Engineer: The target is a DUF7793 domain-containing protein from Marivirga atlantica: MMNKTKLAKFFYPNERILVGTISDIEVNQQLLKDYLIELLNMLRTSESPLILINDISMARPLNAEQRLMVGEFIKKYKDDIEHSLQAMAYVVPNPSMQIVLENIFRVKSPPIHYELFTKYEEALSWCQNQMLSNNISF

The starting design is an 84-residue minibinder: MSRLIIRIPPDPDSDETVEVELDEEAAREIAKIASSVRRRLEELGLGGEFTDEEIVQAIFDAGPGAFKDFEDLIEQALEILRRR

In silico complex, binder last:
């Protein structure tokens, strides 16, 4: 049986928080497409809006075609994302990358309320506070 | 002046740009990355092909999709510039 390789692993620390951990593997078109579709399906089938921890600290870079695919996917499914995703925490590799990405994201903003962290535990704590708060921003 | 002001389109399809003011630490980090991109362009014989503004824009376009470290970001910014 051929191995079914996935770009990300998903789990729920609780009913409202979804963790997606991006694997340290080379990204191809099919892996990326399968990941995006899986994430969309998890968002669509949830009873309540989710809070996502997007752990990209080990992620490998996307090439130009892959970056375009992500952008087109977000544009196409914007309504699903906005209705189903309350907030997103990014776990990034280190503080220097966090500084740069915070400023890049001021221009190239994710479409959702977000925050960047260098540690998973901090991201989880933030997400838990989002659950207890009625502060929903778009 | 310790501030860096750059002009970046918020949407890759947009003709419009937004002025962004970077604090000193972010400006230093981004300037280091931009200098590395220019050095790599010079090694490829493309040193005069792009302005500093074009290099910084490529960094911002690459940033959301490039992770692990600044080498990944530099490589993806180079890819963007070389496709043009």

How does it sit?

Analyst: Every structure and binding outcome here is computed, not measured. The binder's second strand and first two helices lie against the target's helical stretch from Ile99 to Val107. Binder loop residues 65 to 68 and the third helix meet the target around Ile56 to Arg67.

Engineer: What happens with A26V, F67R and F70Y?

Analyst: They are predicted to impair binding severely, leaving no reliable pose. Originally, binder Ala26 touches target Asn103, Phe67 meets target Ile56 and Ala59, and Phe70 covers target Ser96, Met97 and Val100. Added bulk or polarity may suit these largely nonpolar contacts poorly.

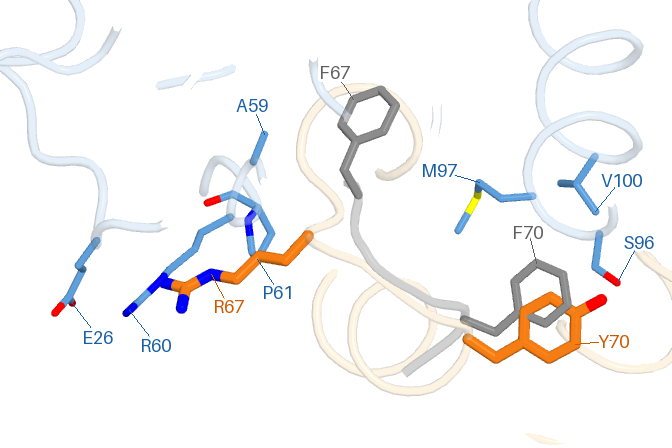
F67R and F70Y overlaid on the earlier pose near target Ala59, Arg60, Met97 and Val100, with old side chains gray, new ones orange and target residues blue. Here and below, any dashes link polar atoms that lie close in one sampled model; the text counts only contacts that most of the models share.

Engineer: And V20Y, D72F and E79N?

Analyst: The modelled interaction gets much weaker. On the second strand, Tyr20 keeps valine's contact with target Val107 and adds hydrogen bonds to target Asn103 and Arg106. Phe72 still touches target Pro61, while Asn79 gives up faint contacts. Binder Pro9 loses its backbone hydrogen bond to target Lys108, which may offset the gains.

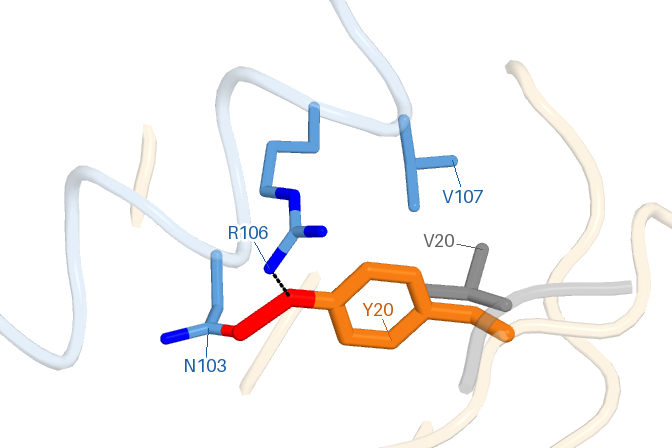
V20Y beside target Asn103, Arg106 and Val107.

Engineer: What about E29R with P64F?

Analyst: Predicted binding falls sharply, and the placement becomes uncertain. Binder Glu29 normally rests against target Val100, and loop residue Pro64 against target Ile104, Phe105 and Lys108. Trading a compact, rigid proline for phenylalanine could disturb that fit, though the charge reversal may also matter.

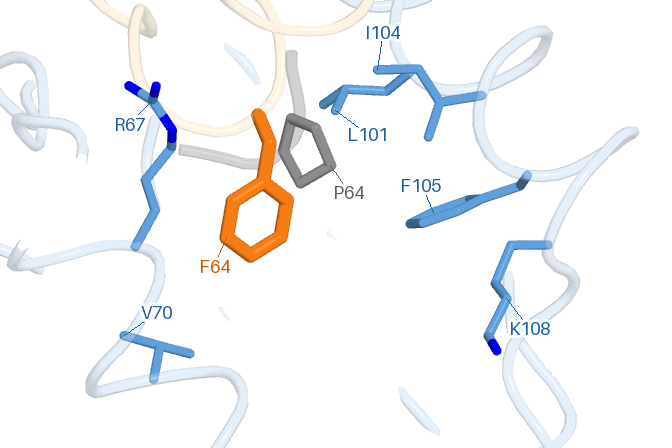
P64F near target Ile104, Phe105 and Lys108.

Engineer: Suppose the step is V20K, F60R and K68R.

Analyst: That is predicted to impair binding greatly, with no dependable pose. Binder Val20 and Phe60 both cover target Val107, a hydrophobic surface where charges are probably unwelcome. Arg68 retains the charge with which Lys68 pairs with target Asp24.

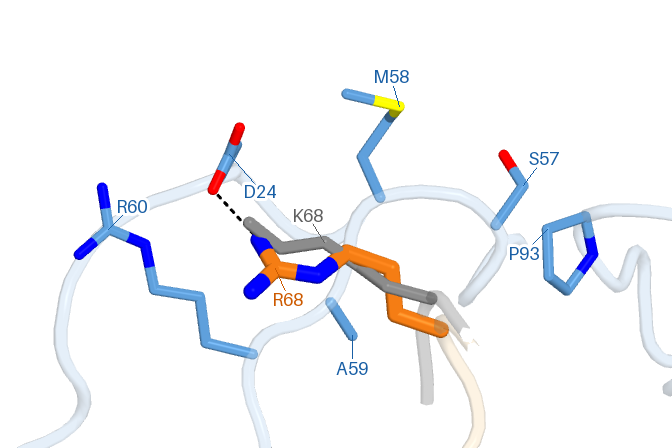
K68R near target Asp24, Met58 and Arg60.

Engineer: How do E79D and R83H fare, in the third helix?

Analyst: The modelled interaction gets weaker. Position 79 only grazes the target either way, but His83 loses arginine's salt bridge to target Glu65, plausibly because histidine is shorter and mostly neutral. Binder Gly65 also loses its backbone bond to target Leu62.

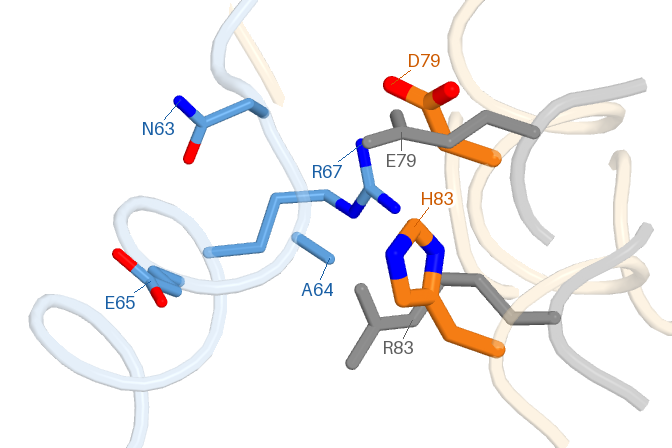
E79D and R83H near target Ala64, Glu65 and Arg67.

Engineer: And D13N, F60H and D72P?

Analyst: A large loss of binding is predicted, with no trustworthy placement. The changes remove binder Asp13's charge opposite target Lys75 and put a polar ring where Phe60 covers target Ile104 and Val107. Proline may also distort the helix beside target Pro61.

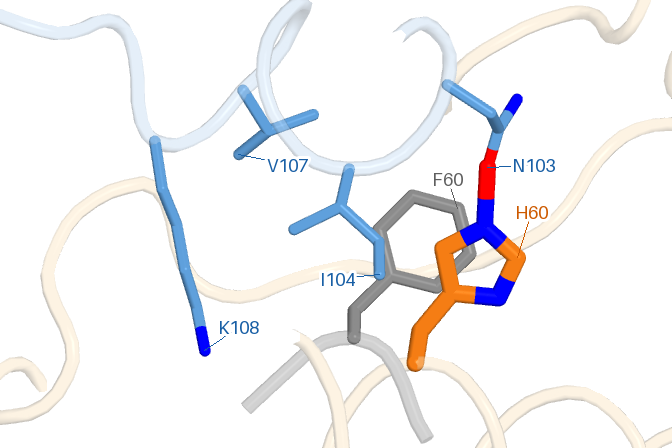
F60H beside target Ile104 and Val107.

Engineer: What do V20L and V37T do?

Analyst: They are predicted to improve binding, and both enter the baseline. Where valine touches only target Val107, Leu20 also reaches target Asn103 and Arg106. Position 37, in the first helix, makes no lasting contact either way, so leucine's longer nonpolar reach is the likelier cause, although it is not tested alone.

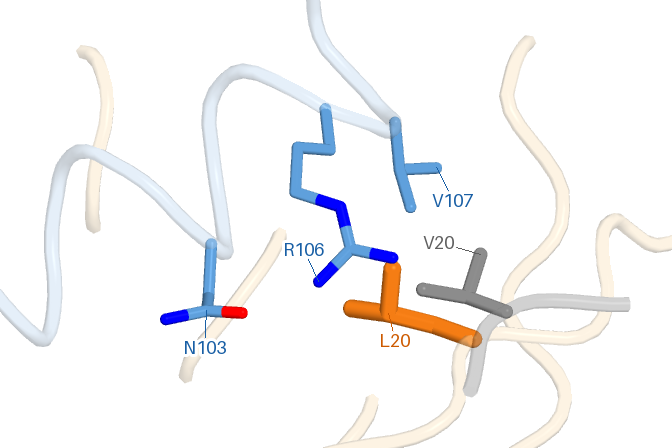
V20L against target Asn103, Arg106 and Val107.

Engineer: What about E25R, A66W and F67A?

Analyst: The modelled interaction gets stronger, and all three join the baseline. In the loop, Ala66 touches only target Ile56, whereas Trp66 contacts target Leu7, Ile22, Val27, Tyr35, Ile56, Ala59 and Leu62. Its broad ring appears to fill a hydrophobic pocket. Ala67 gives up phenylalanine's contact in the previous baseline, target Pro61, perhaps making room, while position 25 stays on target Ile99. Binder Arg7 and Ile8 gain backbone bonds to target Lys108, so the credit may be shared.

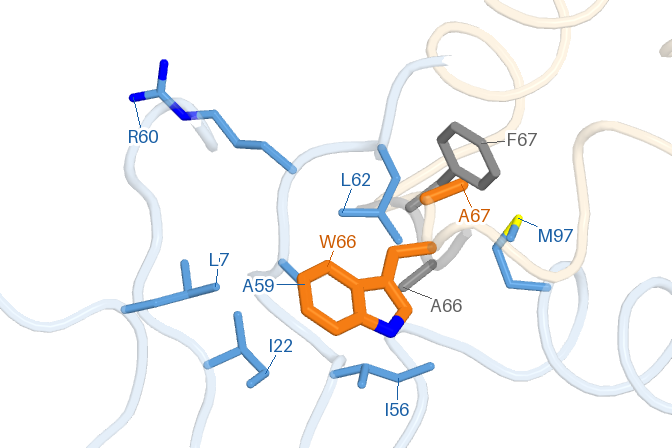
A66W and F67A among target Leu7, Ile22, Ile56, Ala59 and Leu62.

Engineer: How about V18Y, I33L and F60W?

Analyst: Predicted binding drops steeply. Tyr18 adds a contact with target Lys108, but Leu33 loses target Val100, and Trp60 keeps Ile104 while losing Asn103 and Val107 on the target helix. The backbone bonds to target Lys108 go too. This surface seems to need the right shape as well as hydrophobicity.

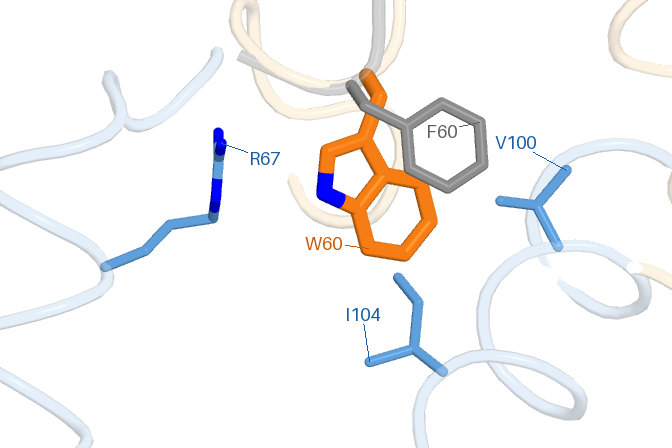
F60W near target Val100 and Ile104, with the old binder overlaid on the new pose.

Engineer: And P9R, P10K and I80V?

Analyst: Predicted binding is about the same, so the baseline stands. Neither loop proline holds the target steadily. Arg9 now brushes it, and Lys10 makes a backbone bond to target Lys108, possibly compensating for those lost from binder Arg7 and Ile8. The shorter Val80 only skims target Arg67.

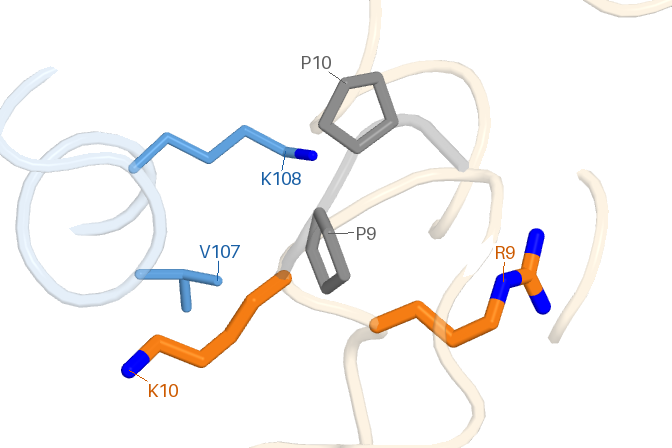
P9R and P10K near target Val107 and Lys108, with the old binder overlaid on the new pose.

Engineer: What comes of D69T with F70P?

Analyst: The modelled interaction hardly changes, and neither is kept. Position 69 remains peripheral. Pro70 retains target Met97 but releases Ser96 and Val100. Binder Glu29 gains a hydrogen bond to target Ser96, and Lys68 swaps its salt bridge for a bond to target Ala59's backbone, which may balance the loss.

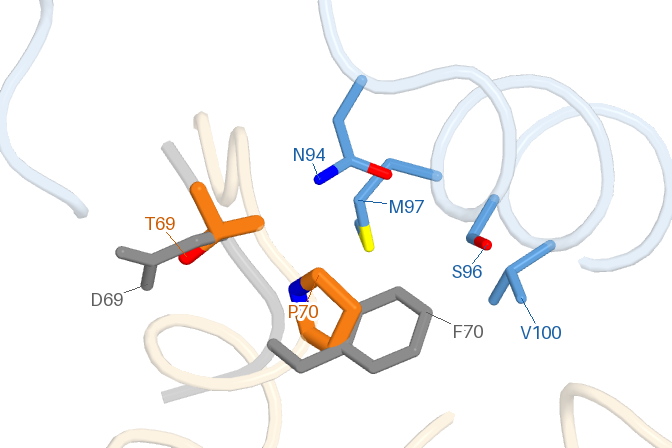
F70P and D69T near target Asn94, Ser96, Met97 and Val100.

Engineer: And D69T with L78V?

Analyst: That pair is predicted to impair binding heavily. Thr69 grazes target Asn94 instead of Met97, and position 78 has no stable target contact either way, yet the backbone bonds to target Lys108 disappear. Since D69T is tolerated alongside F70P, suspicion falls on valine, a poorer helix former that might unsettle the binder itself.

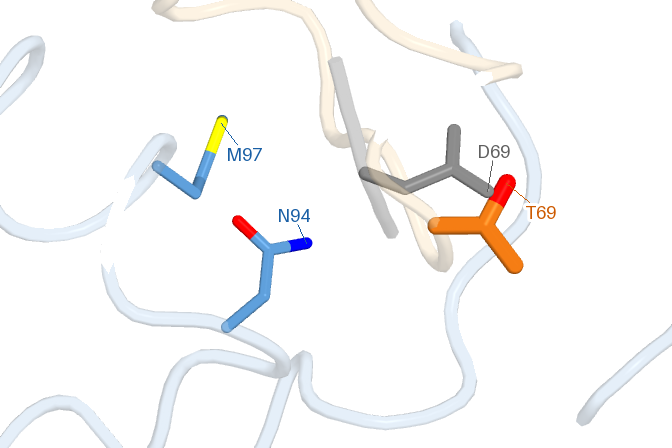
D69T near target Asn94 and Met97.

Engineer: What about E21K, K68D and D69V?

Analyst: The modelled interaction gets far weaker, and the binder sits differently. Lys21 lacks glutamate's backbone bond to target Arg106, Asp68 loses the salt bridge to target Asp24, and Val69 lands on target Lys108. Repulsion between the two aspartates could contribute.

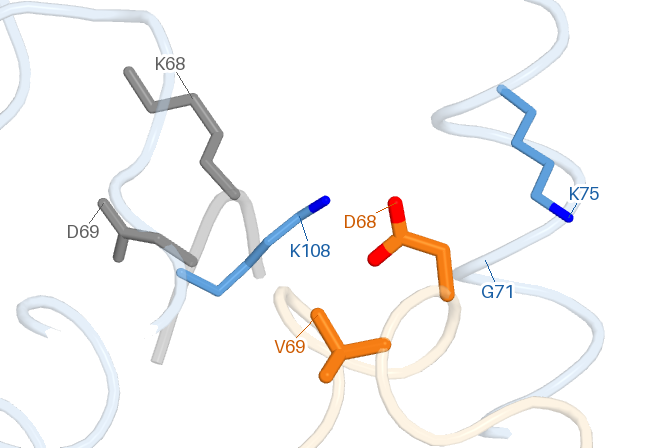
K68D and D69V with target Gly71, Lys75 and Lys108, the old binder overlaid on the new pose.

Engineer: How do R7Q and L22F fare, on the strands?

Analyst: They are predicted to impair binding. Phe22 touches target Asn103 as leucine does, but binder positions 7 and 8 lose their bonds to target Lys108, and Ile6 and Val18 leave target Val107. Those bonds use the binder's backbone, so any side-chain effect is probably indirect.

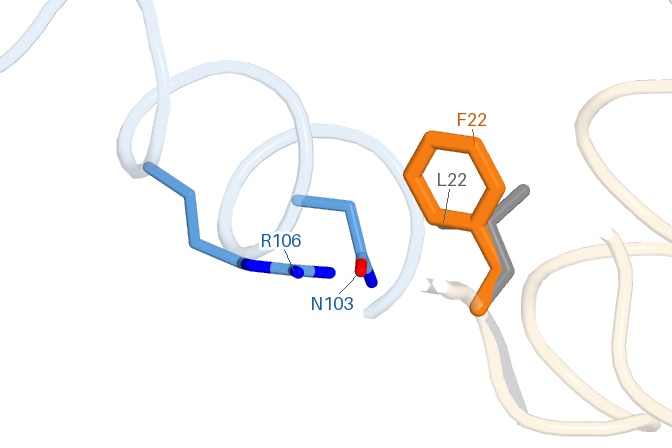
L22F beside target Asn103 and Arg106.

Engineer: And R7E, R25E and L73I?

Analyst: The modelled interaction weakens. Glu25 still meets target Ile99, and Ile73, like leucine, meets target Met97. With Glu7, the same strand contacts to target Val107 and Lys108 vanish, though binder Ile8 picks up Val107. Arginine may help position this strand, but no step isolates it.

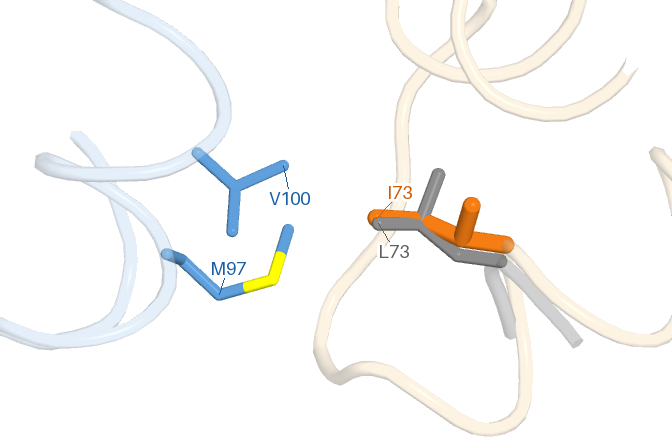
L73I beside target Met97 and Val100.

Engineer: What about V56I with F70P?

Analyst: Predicted binding is essentially level, so neither is adopted. Position 56, in the second helix, stays off the target. Pro70 again keeps only target Met97, with similar adjustments at binder Glu29 and Lys68. An aromatic ring at 70 appears dispensable.

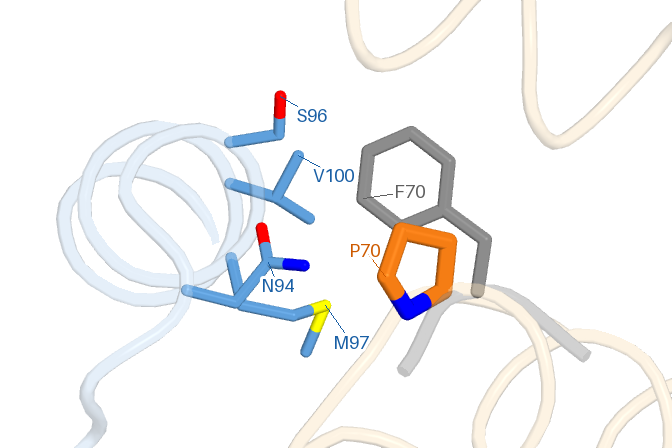
F70P near target Ser96, Met97 and Val100.

Engineer: Suppose the changes are D61I and K68I.

Analyst: They are predicted to impair binding substantially. Binder Asp61 pairs with target Lys108, and Lys68 with target Asp24, and isoleucine can form neither salt bridge. Ile68 rests on target Ala59 and Arg60 instead. Because the F70P steps tolerate losing the Asp24 bridge, Asp61 may matter more.

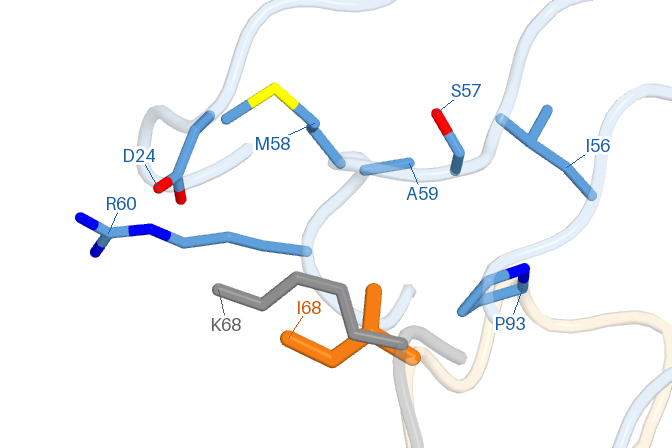
K68I near target Asp24, Ala59 and Arg60.

Engineer: And I59W with D72T?

Analyst: Modelled binding gets much weaker, with no convincing pose. Binder Ile59 only brushes target Ile104, and tryptophan might crowd the second helix there. Thr72 replaces an aspartate that touches target Pro61, so either change could be responsible.

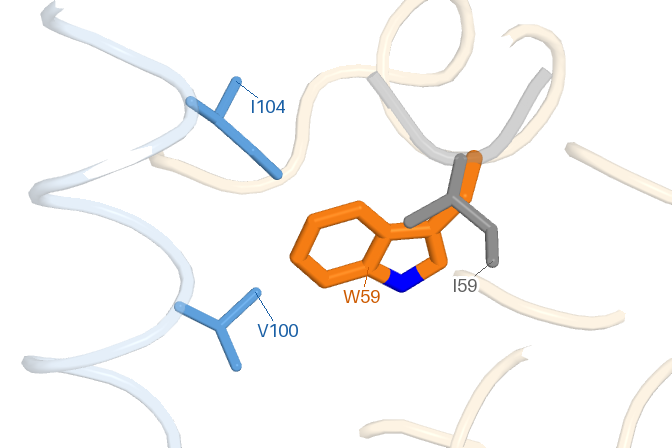
I59W overlaid on the earlier pose near target Val100 and Ile104.

Engineer: What do L20Y, E21D and L73F do?

Analyst: The prediction is a large loss of binding. Phe73 extends from target Met97 to Val100, Leu101 and Ile104. However, Tyr20 keeps only target Val107, Asp21 loses the backbone bond to target Arg106, and the backbone bonds to target Lys108 disappear. Extra helix packing apparently cannot repay a loosened strand.

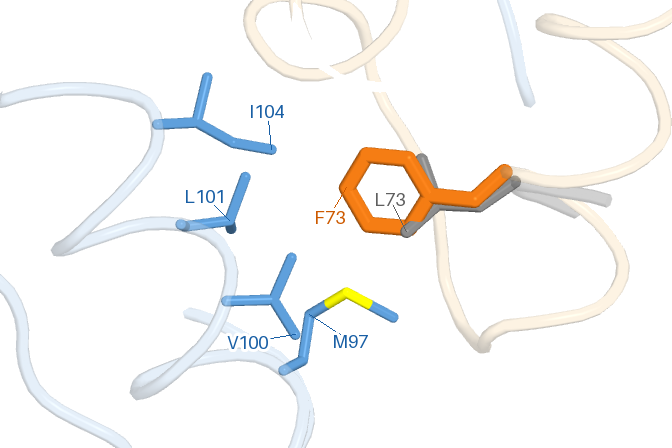
L73F against target Met97, Val100, Leu101 and Ile104.

Engineer: Which design is best overall?

Analyst: The baseline carrying V20L, E25R, V37T, A66W and F67A. It is predicted to bind far better than the start, with a confidently modelled interface: MSRLIIRIPPDPDSDETVELELDERAAREIAKIASSTRRRLEELGLGGEFTDEEIVQAIFDAGPGWAKDFEDLIEQALEILRRR

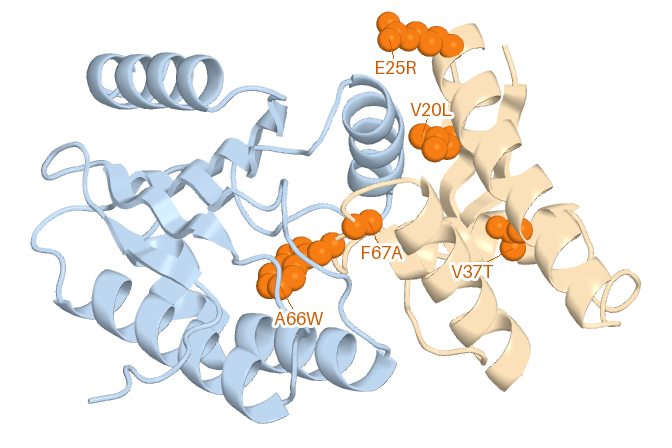
The whole final complex, with the target pale blue, the binder pale orange and side chains that differ from the start as orange spheres.

Engineer: What does this target want from a binder?

Analyst: The predictions favor a large aromatic at binder position 66, in the pocket around target Ile22, Tyr35 and Ile56, with a small neighbor at 67. Along target Val100 to Val107, they favor well-fitted nonpolar residues: Leu20, Ile33, Phe60 and Pro64. They also favor backbone bonds from binder positions 7, 8 and 21 to target Lys108 and Arg106, and charges at Asp61 and Lys68 facing target Lys108 and Asp24. Position 70 tolerates proline. Avoid charged residues or bulkier rings at 20 and 60, and changes that displace the strands, remembering that these preferences are inferred from changes made in groups.